The target is a T9SS type A sorting domain-containing protein from Lewinellaceae, possibly just one domain of it. Its sequence: MKTSLFTLCLLFCLFSTNAAANTPVEDPQEPLIVRSYLVTDGLEITLANLEKTRTTLKLENLDQEKVVYSDIVRNHNGYSYNLNLNKLPKGRYLLSVTKNNTVRQQVILIADHGVMCSEWK

The binder is a 125-residue nanobody, numbered sequentially along its chain rather than by an antibody scheme. Its starting sequence: QVQLVESGGGSVQAGGSLRLSCAASGRTISGYSTAWFRQAPGKERENVAVILRRSGATYYAESVKGRFTISRDNAKNTVYLQMNSLKPEDTAVYYCAARNPSQGSFTTDGEYDYWGQGTQVTVSS

Backbone model:
Amino acid sequence: MKTSLFTLCLLFCLFSTNAAANTPVEDPQEPLIVRSYLVTDGLEITLANLEKTRTTLKLENLDQEKVVYSDIVRNHNGYSYNLNLNKLPKGRYLLSVTKNNTVRQQVILIADHGVMCSEWK
Amino acid sequence: QVQLVESGGGSVQAGGSLRLSCAASGRTISGYSTAWFRQAPGKERENVAVILRRSGATYYAESVKGRFTISRDNAKNTVYLQMNSLKPEDTAVYYCAARNPSQGSFTTDGEYDYWGQGTQVTVSS
């Protein structure tokens, strides 16, 4: 009798956690949150958990080894960019975001058939 | 243009809970990044929480992390702020705001294009 109740309670707790885990929420342990979304003619980039720390965003053309965009965010906790990719040559690009010692990176391929983005590293 | 109307404010004892609603009309709210700001008497308006357009990723001011939850219901075209474990320092007028997609800070009130009228939250000891 008692063992059946304990077993049922344990099983119910395991089932209850799965539904809550699928809700999109900010990860409070992530030191630098980065998101990017392809939009018409460009890339929408969102930076969060900046803690008002000086944060650098760079876009580098990997084939030419050239920085094509750079900016610095100061005194903000969250910041967004709308990068226009229309005028950039086709090729491989590295998008880097640096906050203190944390670096997040995404490869962007601009090709004839469109733009493709890697996962953020 | 999107129009925003807040509701759900009121008075509550410390430790209590309130849920604010921000009903949107004219446009679909999920096309905007939406935020809650608050302003206590004699203080600057400050960001409380943000829910980002499309992804629904959320951001919270340090003072409310773990106590407040922002969420969005696209079917009802409404953004919510669930406020738990309320403290007297949470007393303020709470504003819902929405911003067009643009470059800039999403935690700074000057970057927000559309605002509701505000709803009062009062937390007593």

The site on the target includes strand residues Y37, V39, E44, T46, L47, Y69, D71 and Y79 to N82, plus loop residues T40 and N75 to G78. The binder's CDR2 loop starts out against the target's Y37, E44 and T46, while its CDR3 runs along the target's H76 to Y81. All structures and binding changes here are computed, not measured in a lab. Each trial edits the best design so far, called the current lead.

Trial 1. With P101K and Q103K in CDR3, is the binder predicted to hold the target as well as before?

Result: Yes, and even better. Q103 hydrogen-bonds to the target's Y69, whereas K103 forms a salt bridge with the target's D71; both rest against its Y81. Position 101 only grazes the target either way. Nearby, the binder's S102 gains a backbone hydrogen bond with the target's N82. The new charge pair is a plausible cause, though neither edit is tried alone. Both carry forward in the current lead.

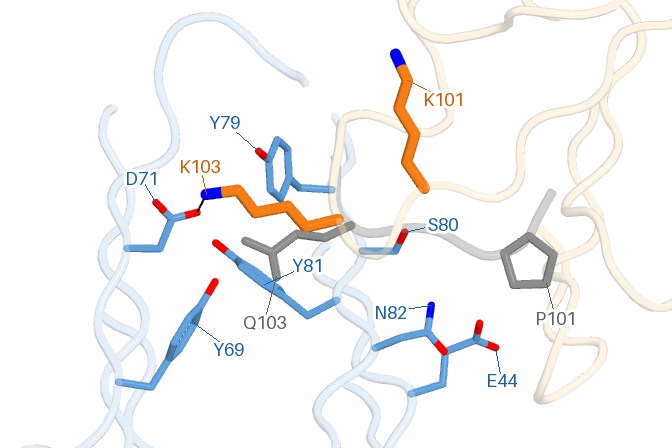
P101K and Q103K near the target's Y69, D71, Y81 and N82, with old side chains gray, new ones orange and target residues blue. In every panel, a dashed line is a polar contact in that particular model; only those that persist from model to model count as bonds in the text.

Trial 2. How would predicted binding shift with T58N in CDR2 and S105Q in CDR3?

Result: It would likely weaken sharply, so neither edit stays. T58 has no steady contact, but S105 hydrogen-bonds to the target's H76 and G78 backbone and lies against H76 and Y79. The variant has no reliable pose. Glutamine may be too long for those close bonds, although T58N could also contribute.

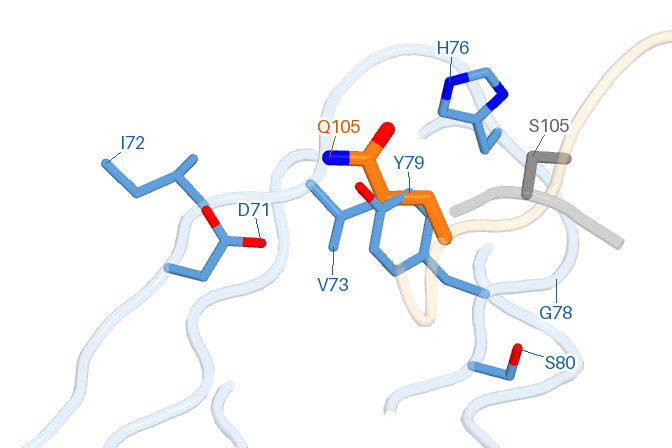
S105Q overlaid on the earlier pose, near the target's H76, G78 and Y79.

Trial 3. In which direction do R54Y in CDR2 and G104A in CDR3 push predicted binding?

Result: Steeply downward, and both are dropped. R54 lies against the target's V39 and E44 and hydrogen-bonds to its T40 backbone. G104 pairs backbone to backbone with the target's S80. The variant cannot be placed with confidence. A rigid ring at 54 or a methyl group at 104 might disturb the fit, but this trial cannot separate them.

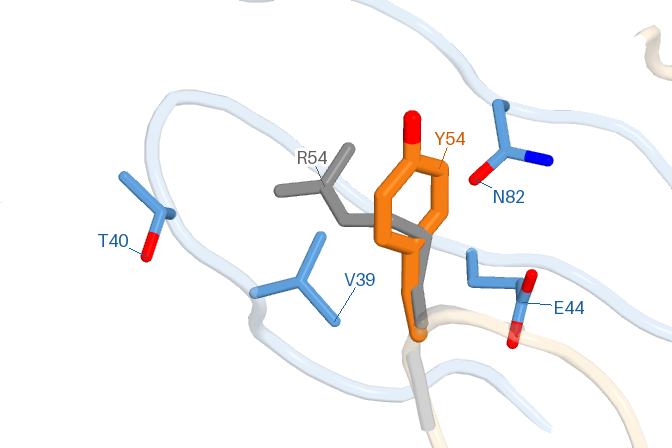
R54Y overlaid on the earlier pose, beside the target's V39, T40 and E44.

Trial 4. Make a call on S55M in CDR2 with G104I in CDR3: keep, cut or indifferent?

Result: Cut; predicted binding is far worse. S55 touches the target's Y37 and hydrogen-bonds to its E44. Methionine rests on Y37 and V39 but, lacking a hydroxyl, gives up the bonding to E44. The binder's R54 trades its contacts with the target's T40 and E44 for a salt bridge with D41. I104 keeps the backbone bond to the target's S80, so the visible changes center on CDR2, yet either edit could be responsible.

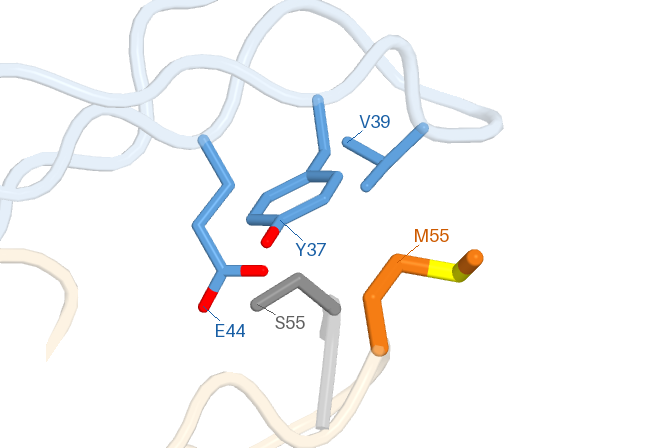
S55M with the target's Y37, V39 and E44.

Trial 5. Is the R54A variant, edited in CDR2, expected to hold on as well as the current lead?

Result: Yes, about as well, and the current lead stands. Alanine loses the hydrogen bond to the target's T40 backbone but still touches V39 and E44, and its own backbone still bonds to E44. The long, charged end of arginine appears to add little.

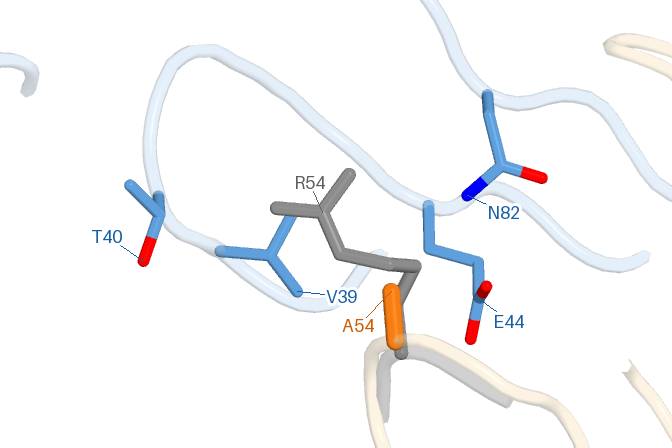
R54A with the target's V39, T40 and E44.

Trial 6. What would A57M in CDR2 and G104M in CDR3 do to modelled binding?

Result: They would probably weaken it greatly, so both are discarded. The small A57 sits against the target's Y37, while methionine contacts R35 and T46 instead. The pose shifts, and the binder's R54 loses its bond to the target's T40. M104 still pairs with the target's S80 backbone. Added bulk at either position may force the shift.

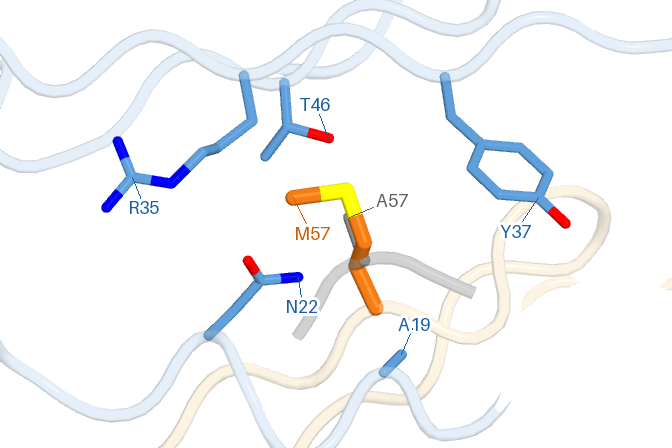
A57M with the target's R35, Y37 and T46.

Trial 7. Which way does G104I alone, in CDR3, move predicted binding?

Result: Far downward, and glycine stays. G104 holds its backbone against that of the target's S80, and with isoleucine no dependable pose emerges. Glycine has no side chain and can adopt backbone angles that other residues resist, so this stretch probably needs its small size or its flexibility. This edit could by itself account for the loss in trial 4.

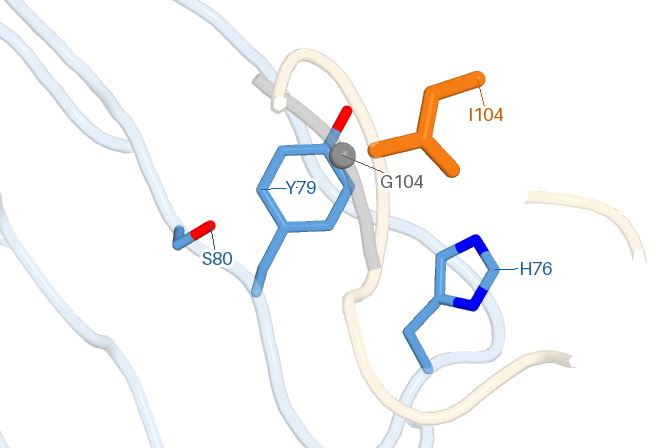
G104I overlaid on the earlier pose, near the target's H76, Y79 and S80.

Trial 8. Keep, cut or indifferent: S55R in CDR2 with T107S in CDR3?

Result: Cut; computed binding falls a long way. T107 only brushes the target's N77 and G78, while S55 fits against its Y37 and bonds to E44. Arginine might seem a natural partner for that glutamate, but the variant finds no convincing pose. Crowding at 55 is a reasonable guess, with a role for T107S not excluded.

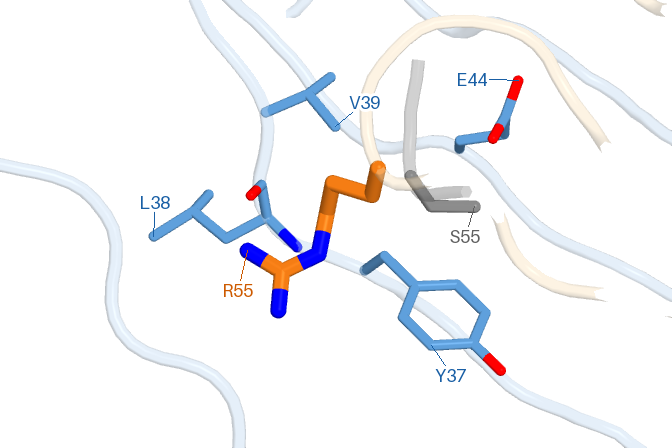
S55R overlaid on the earlier pose, near the target's Y37, V39 and E44.

Trial 9. With Y59F in CDR2 and F106L in CDR3, is the modelled hold as good as before?

Result: No, it holds less well, and neither edit is kept. Y59 has no steady contact in the current lead, whereas F59 touches the target's T46. F106 lies across the target's G78, Y79 and S80. Leucine keeps G78 and Y79 and bonds to the G78 backbone, but loses S80, and the binder's S105 loses its own bond to G78. A broad aromatic ring may cover this surface better, though the edits are not separated.

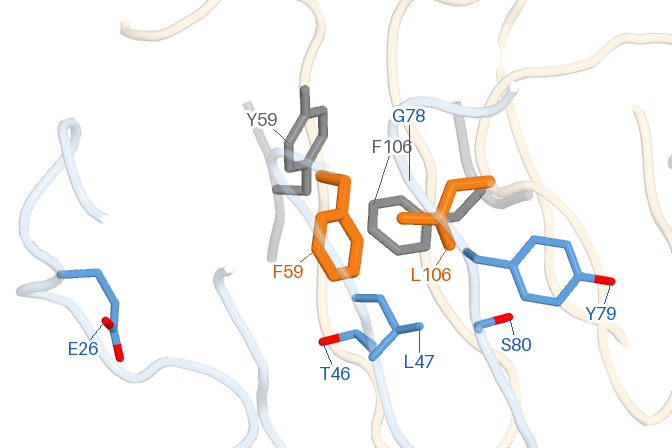
F106L and Y59F with the target's T46, G78, Y79 and S80.

Trial 10. How would predicted binding shift if CDR2 took on R53H?

Result: It would probably not shift, so the current lead is unchanged. R53 forms a salt bridge with the target's E44 in the starting design, but in the current lead it only skims E44 and N82. Histidine skims N82 alone, so there seems to be little to lose.

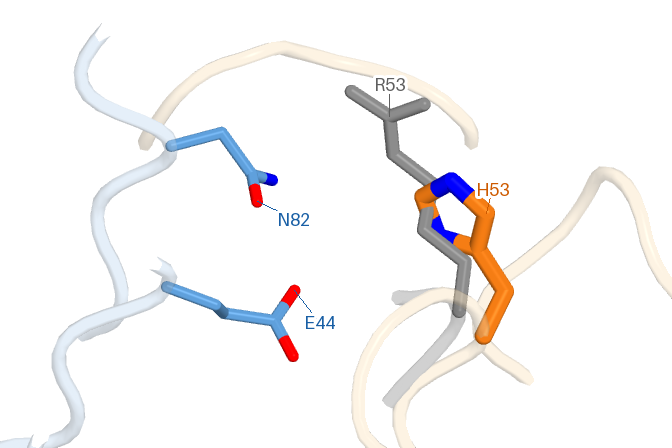
R53H with the target's E44 and N82.

Trial 11. In which direction does S105R, in CDR3, push computed binding?

Result: Sharply downward, and the edit is dropped. Serine's short hydroxyl suits close hydrogen bonding with the target's H76 and G78 backbone. With arginine, the binder has no trustworthy placement. The much longer side chain probably cannot take over that role.

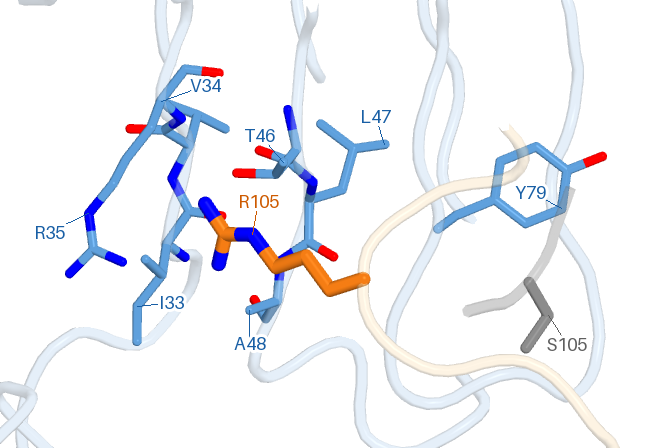
S105R overlaid on the earlier pose, with the target's R35, T46, L47 and Y79.

Trial 12. What is the call on G104Y with T108H, both in CDR3: keep, cut or indifferent?

Result: Cut; predicted binding worsens greatly. Y104 retains the backbone bond to the target's S80 and also leans on that residue. T108 hydrogen-bonds to the target's H76, whereas H108 merely touches it. Both the lost bond and the lost glycine are candidates, as these modest contact changes hardly explain so large a drop.

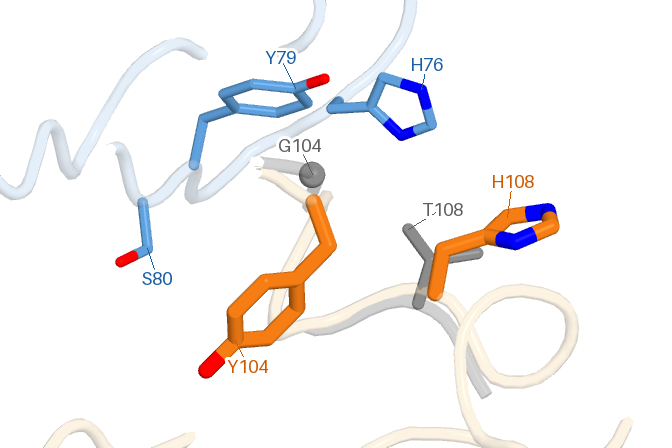
G104Y and T108H with the target's H76, Y79 and S80.

Trial 13. Is a variant with G104Q and S105R in CDR3 predicted to hold on as well as the current lead?

Result: No, far less well, and both edits go. Long side chains replace the small residues that bond to the target's S80, G78 and H76, and no reliable pose remains. S105R is already damaging alone, so this says little about G104Q.

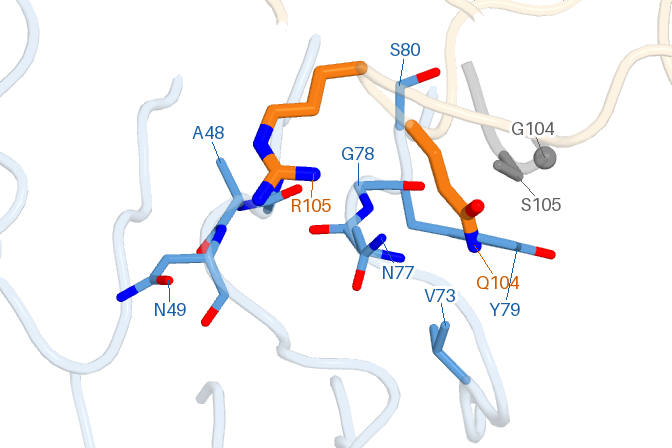
G104Q and S105R overlaid on the earlier pose, near the target's G78, Y79 and S80.

Trial 14. How would modelled binding respond to S105T in CDR3?

Result: It would likely weaken severely, so serine stays. Threonine keeps a hydroxyl that could in principle bond to the target's H76 or G78, yet the variant cannot be confidently positioned. Even one extra methyl group seems too much here, consistent with the glutamine and arginine results.

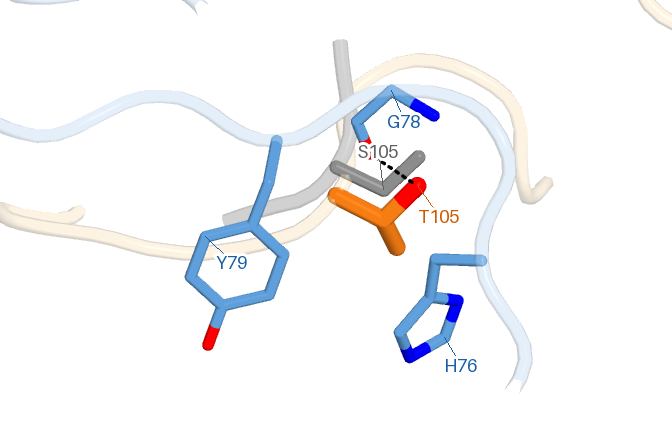
S105T with the target's H76, G78 and Y79.

Trial 15. Which way does T108D, in CDR3, push predicted binding?

Result: Upward, and this variant becomes the current lead. Like threonine, aspartate hydrogen-bonds to the target's H76, and it also settles against that residue. The binder's G104 regains a backbone hydrogen bond to the target's S80, while its L52 loses contact with the target's T46. A carboxylate is a good acceptor for histidine, especially if the ring is protonated, which may explain the gain.

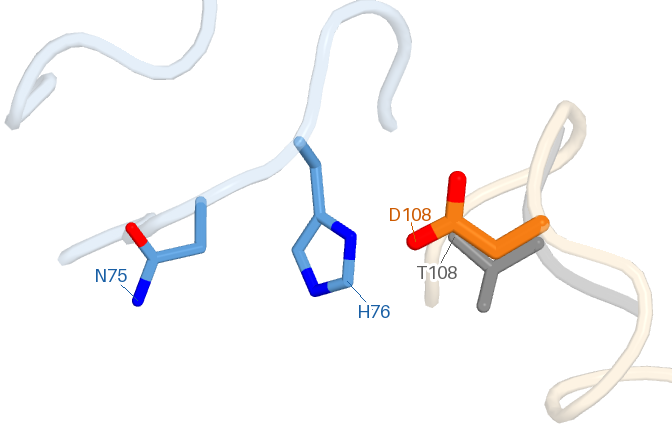
T108D with the target's N75 and H76.

Trial 16. Keep, cut or indifferent: R54A in CDR2, now alongside D108?

Result: Indifferent; predicted binding is flat, and R54 stays. Alanine again gives up the bond to the target's T40 while touching V39 and E44, and its backbone bonds to E44. As in trial 5, arginine's reach seems dispensable.

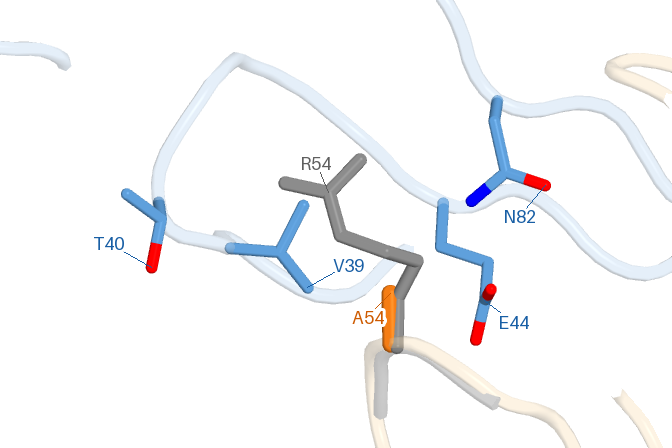
R54A beside the target's V39, T40 and E44.

Trial 17. With S55Y in CDR2 and F106K in CDR3, is the binder expected to hold on as well as before?

Result: No, it holds far less well, and neither edit is adopted. S55 bonds to the target's E44, and F106 covers the target's T46, G78, Y79 and S80. The variant yields no credible pose. Tyrosine may crowd the first spot and lysine may put a charge on the uncharged surface at the second, but their effects cannot be told apart.

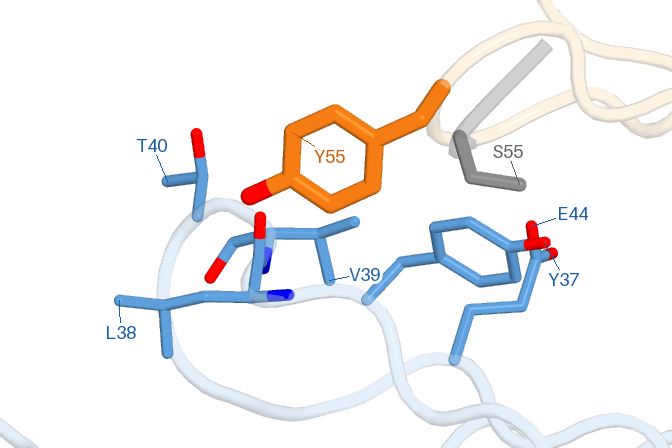
S55Y overlaid on the earlier pose, near the target's Y37, V39 and E44.

The best design overall comes from trial 15 and carries P101K, Q103K and T108D. It is predicted to bind far better than the start, with moderate confidence in the modelled interface. Its sequence: QVQLVESGGGSVQAGGSLRLSCAASGRTISGYSTAWFRQAPGKERENVAVILRRSGATYYAESVKGRFTISRDNAKNTVYLQMNSLKPEDTAVYYCAARNKSKGSFTDDGEYDYWGQGTQVTVSS

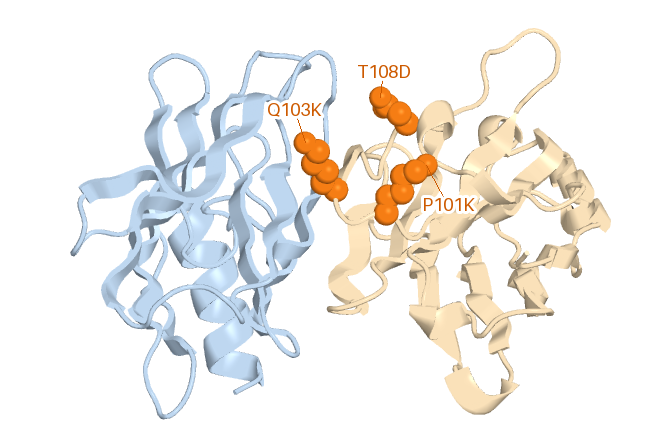
The final complex, with the target pale blue, the binder pale orange and side chains that differ from the start as orange spheres.

For this target, the predictions favor a CDR3 that lies close along the strand, with the backbone of binder positions 102 and 104 bonding to the target's N82 and S80. They favor glycine at 104 and serine at 105. Every variant replacing either fares far worse, with G104I, S105R and S105T each doing so alone. Charged partners flank this core: aspartate at 108 for the target's H76 and, on evidence from a paired edit, lysine at 103 for its D71. Phenylalanine at 106 appears to suit the target's T46 and G78 to S80.

In CDR2, the predictions lean toward small residues at 55 and 57 beside the target's Y37, with the S55 hydroxyl serving its E44, though these positions are only changed in pairs. Position 53 tolerates histidine and 54 tolerates alanine. The main thing to avoid is added bulk where the binder's small residues already lie close against the target.